User: The target is a DRBM domain-containing protein, possibly just one domain of it, and the binder is an antibody Fv.

Target: MAFKQTKGNMTVEACVFPAPGQMFKGALRVTTTRDSKTLQQITGRGCGRPMRSSDAALELAELEARRILGL

Starting antibody: VH: EVQLVQSGAEVKKPGSSVKVSCKASGGSINTFPISWVRQAPGQGLEWMGGIDPLYGTTNYAQKFQGRVTITADESTSTAYMELSSLRSEDTAVYYCARAGPRTLAIYSWGQGTLVTVSS VL: NFMLTQPHSVSESPGKTVTISCTRSSGSIGDLYVYWYQQRPGSAPTTVIYRDDNRPSGVPDRFSGSIDSSSNSASLTISGLKTEDEADYYCQSADKSRKIIVFGGGTKLTVL

What is the site like?

Expert: It centres on a helix presenting acidic E59 and E62, hydrophobic L63 and basic R66, with strands and loops alongside. Target residues have no prefix, while H: and L: mark the antibody's heavy and light chains, each numbered sequentially. All structures and effects here are computational predictions, assessed at the interface rather than measured.

User: What happens in the first trial, with H:N30->W, H:Y107->K and L:G30->Y?

Expert: Predicted binding is much weaker. Originally, the H:N30 backbone hydrogen-bonds to R66, H:Y107 hydrogen-bonds to E59 and rests against L63, and L:G30 has no stable contact. The variant cannot be placed reliably, so the cause is unclear.

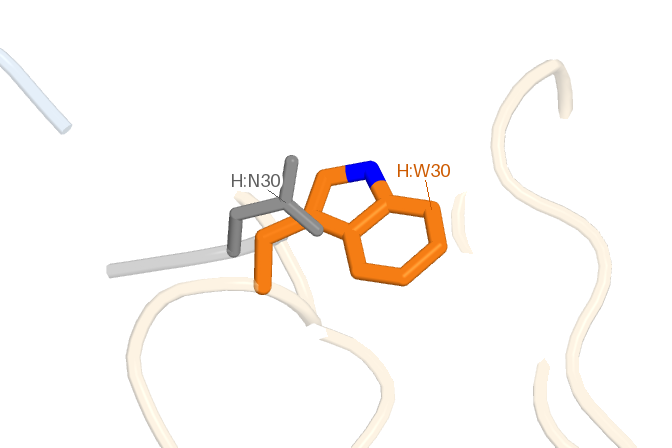
H:N30->W is shown with no target residue in range; close-ups colour old side chains gray, new ones orange and target residues blue. In every panel, a dashed line is a polar contact in that particular model; the text goes by what most predictions agree on, which may be fewer bonds.

User: What about H:P33->L in CDR-H1?

Expert: It is predicted to strengthen binding and is carried forward. Leucine, like proline, only grazes R66. Elsewhere, H:T31 meets L63, H:Y55 hydrogen-bonds to Q5 and L:R51 meets S53, while L:N54 loses its hydrogen bond to R49. The benefit seems indirect, perhaps from the loop settling differently.

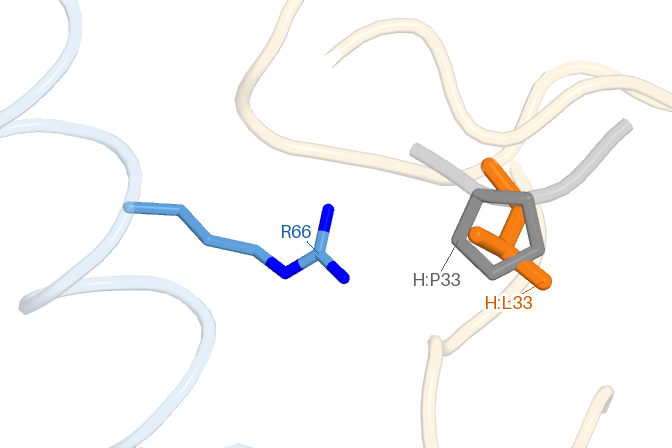
H:P33->L is shown with R66.

User: And L:N54->E in CDR-L2?

Expert: Predicted affinity is essentially unchanged, so asparagine stays. It skims M51 and R52, whereas glutamate forms a salt bridge with R49. The cost of desolvating those charges, or the accompanying loss of the L:R51 contact with S53, may cancel the gain.

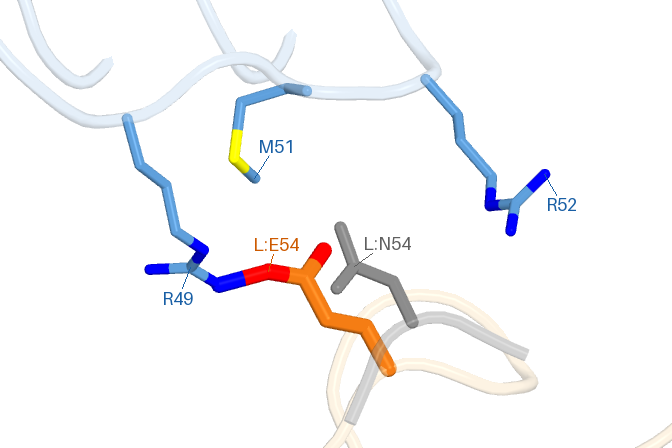
L:N54->E is shown with R49, M51 and R52.

User: How do H:G100->N, H:Y107->L and L:Y50->E fare?

Expert: They are predicted to be severely damaging. H:G100 and L:Y50 only brush the target beforehand, but H:Y107 hydrogen-bonds to E59 and lies against E59, L60 and L63. Leucine cannot supply that bond, a plausible cost, though no dependable bound structure emerges to check it.

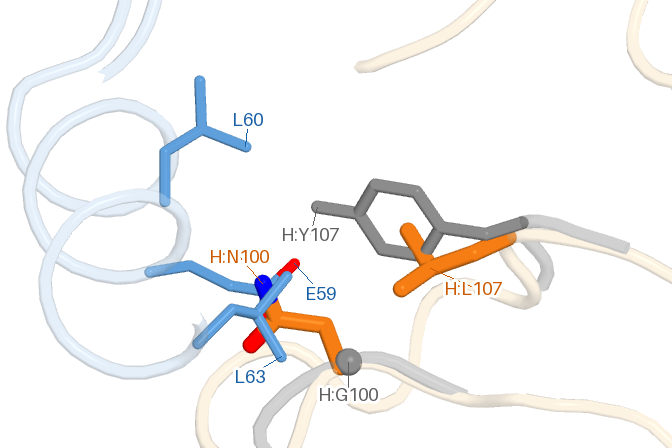
H:Y107->L and H:G100->N are overlaid on the earlier pose beside E59, L60 and L63.

User: What about H:D52->L, H:L54->P and H:L104->F?

Expert: Predicted affinity decreases sharply. CDR-H2 loses both the H:D52 salt bridge to R66 and the H:L54 packing against F3 and R66, and neither replacement holds a contact. H:104 stays marginal to E59. The antibody shifts, and new contacts from H:T31 and H:F32 to R66 apparently fail to compensate.

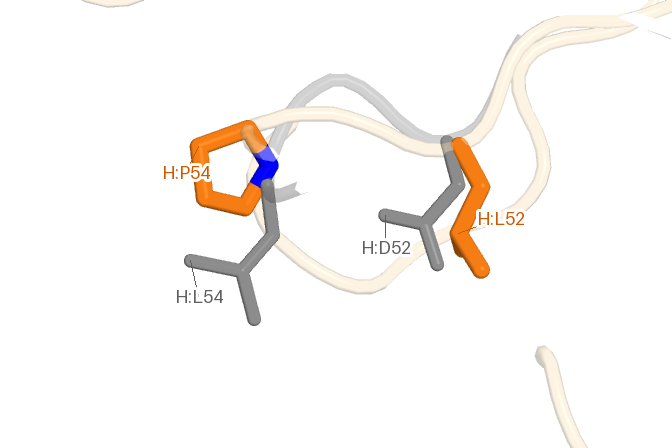
H:L54->P and H:D52->L are shown with the old binder overlaid on the new pose.

User: What does H:F32->V do?

Expert: It is predicted to weaken binding greatly. Phenylalanine rests on L63, while valine merely brushes R66, and neighbouring H:T31 also loses L63. Valine is probably too short to cover this hydrophobic spot.

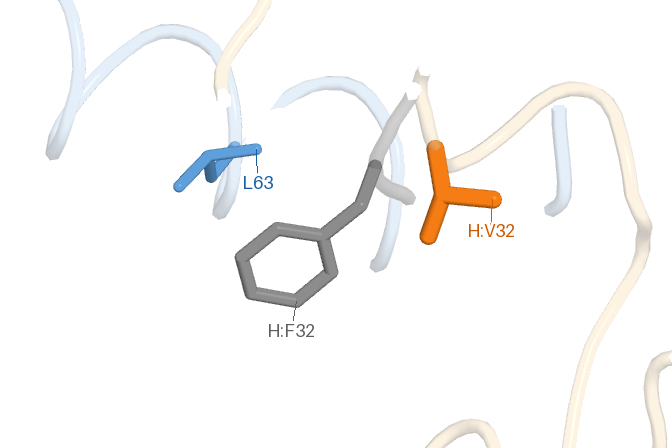
H:F32->V is shown with L63.

User: And H:L33->D?

Expert: This variant is predicted to bind far more weakly. Leucine's faint contact with R66 disappears, aspartate forms no salt bridge in its place, and H:T31 loses L63. A charge here may unsettle the loop packing that leucine supports.

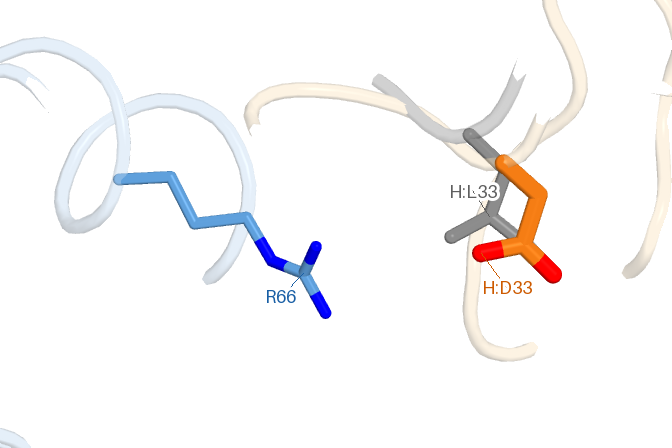
H:L33->D is shown with R66.

User: How does the trial of H:G100->R, H:T103->H and L:R51->H go?

Expert: Predicted binding is much weaker. Beforehand, H:G100 skims E59, H:T103 hydrogen-bonds to it through both backbone and side chain, and L:R51 touches S53. Bulkier residues may crowd E59, but the variant's placement is too uncertain to tell.

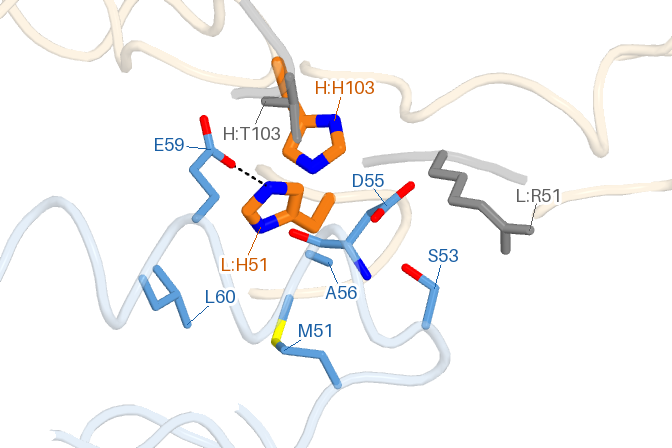
H:T103->H and L:R51->H are shown with target residues including S53, E59 and L60.

User: What about H:L54->D by itself?

Expert: It is predicted to be highly damaging. Leucine lies against F3 and R66, and the aspartate variant has no reliable bound arrangement. Despite the nearby positive charge, this spot probably favors a nonpolar group against the phenyl ring and arginine's hydrocarbon stem.

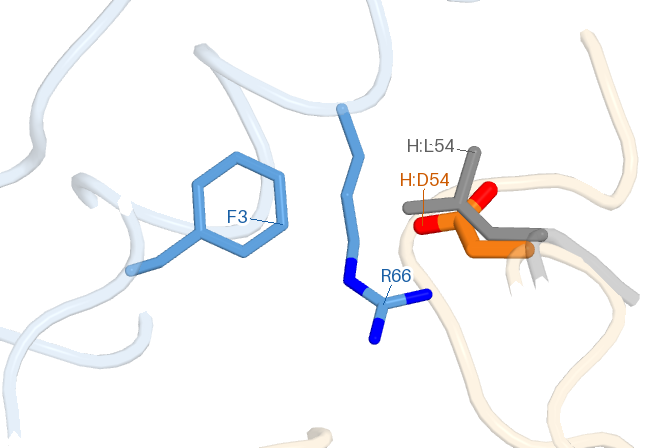
H:L54->D is overlaid on the earlier pose beside F3 and R66.

User: And H:N30->L, H:F32->Y and L:Y33->Q?

Expert: This combination is predicted to bind more tightly and becomes the best design so far. H:L30 keeps the backbone hydrogen bond to R66, H:Y32 keeps a ring on L63, and L:33 remains peripheral near S53. Meanwhile, H:S28 gains packing against G70, and H:R102 against E62. The overall fit may be closer, but no single mutation can be credited.

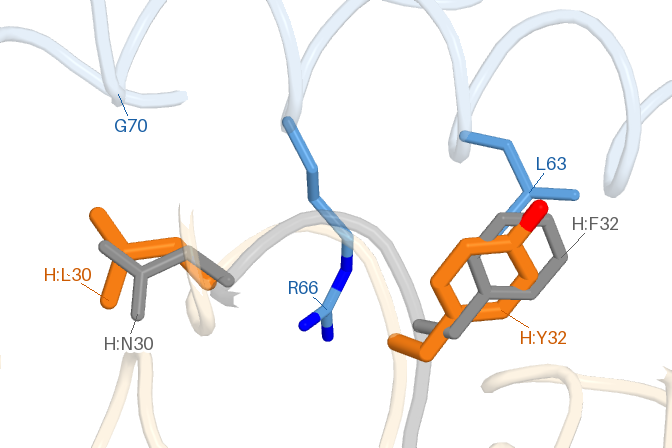
H:N30->L and H:F32->Y are shown with L63, R66 and G70.

User: What comes of H:S28->I, H:T31->N and H:L54->N?

Expert: Predicted affinity decreases steeply. H:28 loses G70, and H:54 trades F3 and R66 for L71. H:N31 gains a hydrogen bond to the L63 backbone and touches R66 instead of R67, but H:L30 loses its bond to R66 and H:Y107 leaves L63. The losses seem to outweigh the new bond.

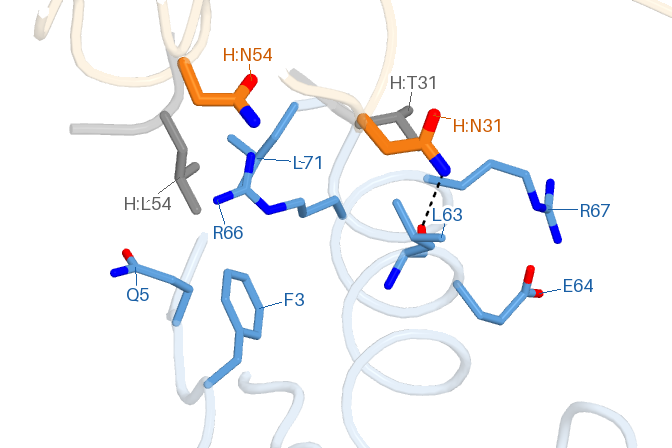
H:T31->N and H:L54->N are shown with target residues including F3, L63, R66 and L71.

User: What does H:P101->I do in CDR-H3?

Expert: It is predicted to weaken binding. Proline nestles against E59, E62, L63 and R66. Isoleucine keeps most of this but exchanges packing against E59 for a backbone hydrogen bond, and H:R102 loses its packing against E62. Proline's rigid ring may shape the loop better for this helix.

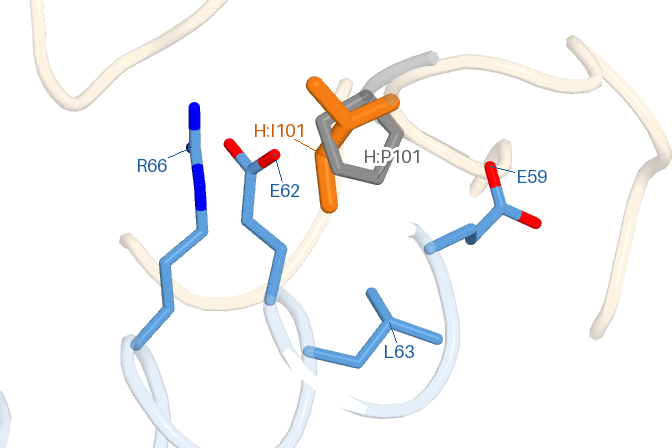
H:P101->I is shown with E59, E62, L63 and R66.

User: How about H:S28->N, H:Y32->F and H:G100->R?

Expert: Together they are predicted to weaken binding greatly. The old residues touch G70, L63 and, faintly, E59, respectively, while the new contacts cannot be established. Since phenylalanine serves at H:32 in earlier designs, the other mutations are likelier causes.

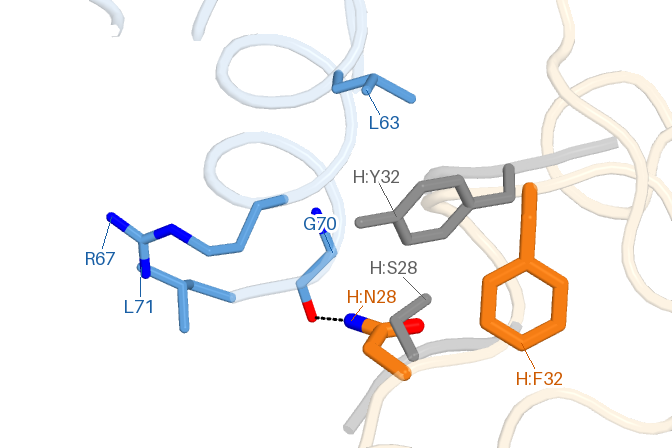
H:S28->N and H:Y32->F are shown with L63, R67, G70 and L71.

User: And H:R102->N?

Expert: Predicted affinity decreases. Arginine forms salt bridges with D55 and E62, hydrogen-bonds to the M1 backbone and lies along L58. Asparagine gives these up, though it retains the E59 contacts and hydrogen-bonds to E62. This acidic patch appears to reward arginine's charge and reach.

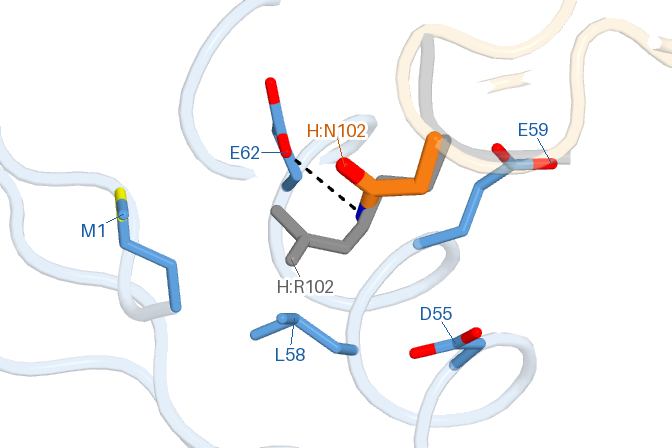
H:R102->N is shown with M1, D55, L58, E59 and E62.

User: What about H:T31->N and H:L54->N with H:G100->L?

Expert: The variant is predicted to bind much more weakly. It replaces residues that meet L63 and R67 (H:T31) and F3 and R66 (H:L54), and adds bulk near E59. No trustworthy pose results, so lost nonpolar packing and crowding are only possible explanations.

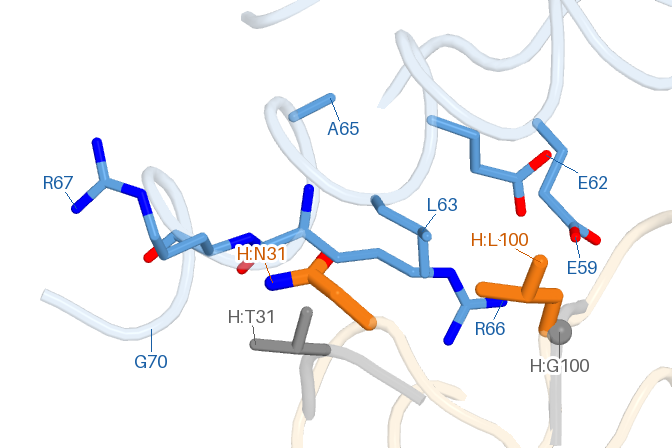
H:T31->N and H:G100->L are overlaid on the earlier pose near E59, L63, R66 and R67.

User: How do H:L33->V, H:P101->S and H:R102->M fare?

Expert: They are predicted to be very damaging. H:L33 only grazes R66, but H:P101 fits against the helix and H:R102 pairs with D55 and E62. The new contacts are uncertain, although losing rigidity and charge would fit the single-mutation trials at H:101 and H:102.

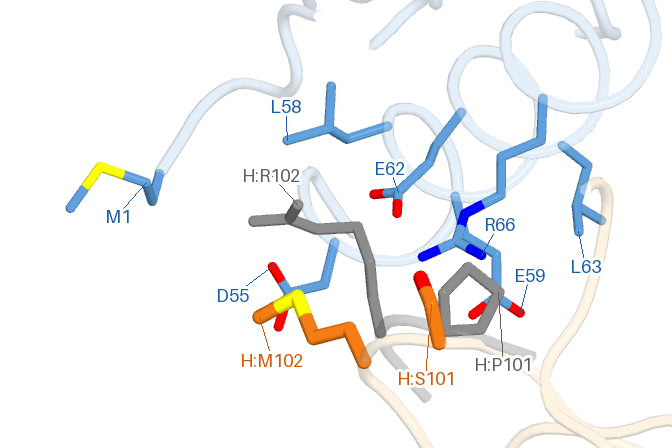
H:R102->M and H:P101->S are overlaid on the earlier pose near D55, E59, E62 and L63.

User: And H:L54->I, H:G100->S and L:Y50->P?

Expert: Predicted binding is far weaker. Isoleucine keeps R66 but swaps F3 for Q5, and L:50 has no stable contact before or after. Serine adds a hydrogen bond to E59, yet H:P101 loses its packing there, and H:R102 and H:T103 lose their backbone bonds to it. This suggests a distorted CDR-H3, though any of the mutations could contribute.

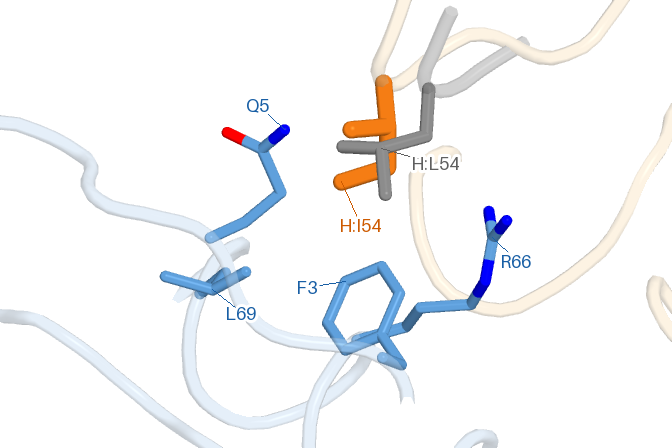
H:L54->I is shown with F3, Q5, R66 and L69.

User: What about H:Y55->F, H:A99->V and L:I29->S?

Expert: Predicted affinity increases, and these mutations are kept. H:F55 gives up tyrosine's hydrogen bond to Q5 but still touches it and now meets F3, plausibly extending the hydrophobic patch beside H:L54. Neither H:99 nor L:29 holds a target contact before or after. Elsewhere, L:R51 reaches L60 and L:D52 gains hydrogen bonds with R52, while H:R102 loses its D55 salt bridge and E62 packing. The mutations' contributions cannot be separated.

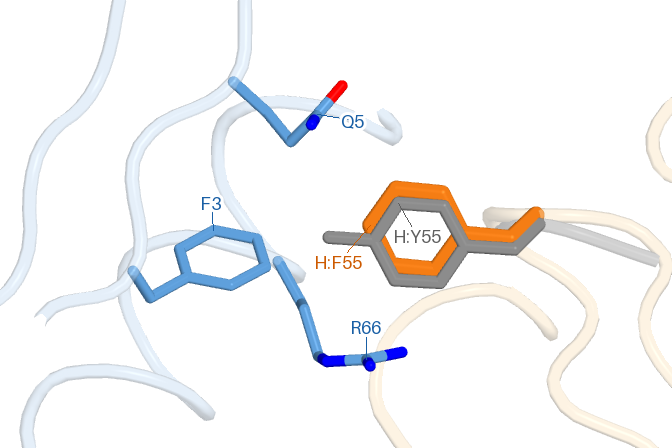
H:Y55->F is shown with F3, Q5 and R66.

User: Which design is best overall?

Expert: It carries H:N30->L, H:F32->Y, H:P33->L, H:Y55->F, H:A99->V, L:I29->S and L:Y33->Q. It is predicted to bind far more tightly than the starting antibody, with a confidently modelled interface.

Its sequence is: VH: EVQLVQSGAEVKKPGSSVKVSCKASGGSILTYLISWVRQAPGQGLEWMGGIDPLFGTTNYAQKFQGRVTITADESTSTAYMELSSLRSEDTAVYYCARVGPRTLAIYSWGQGTLVTVSS VL: NFMLTQPHSVSESPGKTVTISCTRSSGSSGDLQVYWYQQRPGSAPTTVIYRDDNRPSGVPDRFSGSIDSSSNSASLTISGLKTEDEADYYCQSADKSRKIIVFGGGTKLTVL

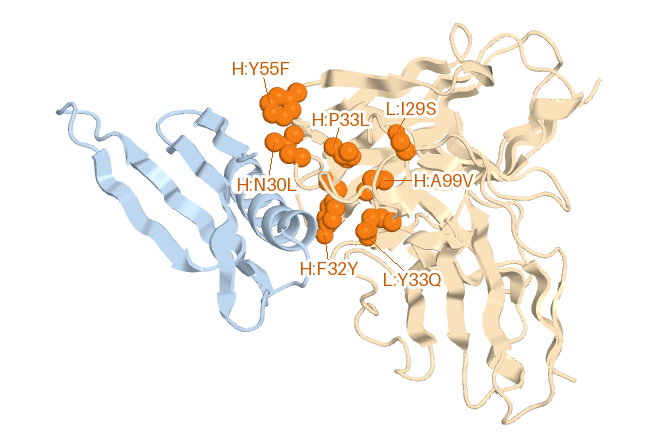
The final complex shows the target in pale blue, the binder in pale orange and side chains that differ from the start as orange spheres.

User: So what does this target want from a binder?

Expert: The predictions favor a CDR-H3 fitted closely around E59, with rigid proline at H:101, long, positive arginine at H:102 reaching E62, and hydroxyl-bearing H:T103 and H:Y107 as hydrogen-bond partners. They favor an aromatic ring at H:32 over L63, with leucine at H:33 as likely indirect support. Around R66 and F3, they favor acidic H:D52 beside nonpolar H:L54 and H:F55. In the final model, L:R51, L:D52 and L:D53 also engage the loop around R52.

The predictions argue against aspartate at H:33 or H:54, shrinking H:32, and replacing H:P101 or H:R102. Keeping glycine at H:100 looks prudent, although the evidence there, as for H:D52, H:F55, H:T103 and H:Y107, comes only from combined mutations. A new hydrogen bond or salt bridge is not expected to help if it costs the contacts already in place.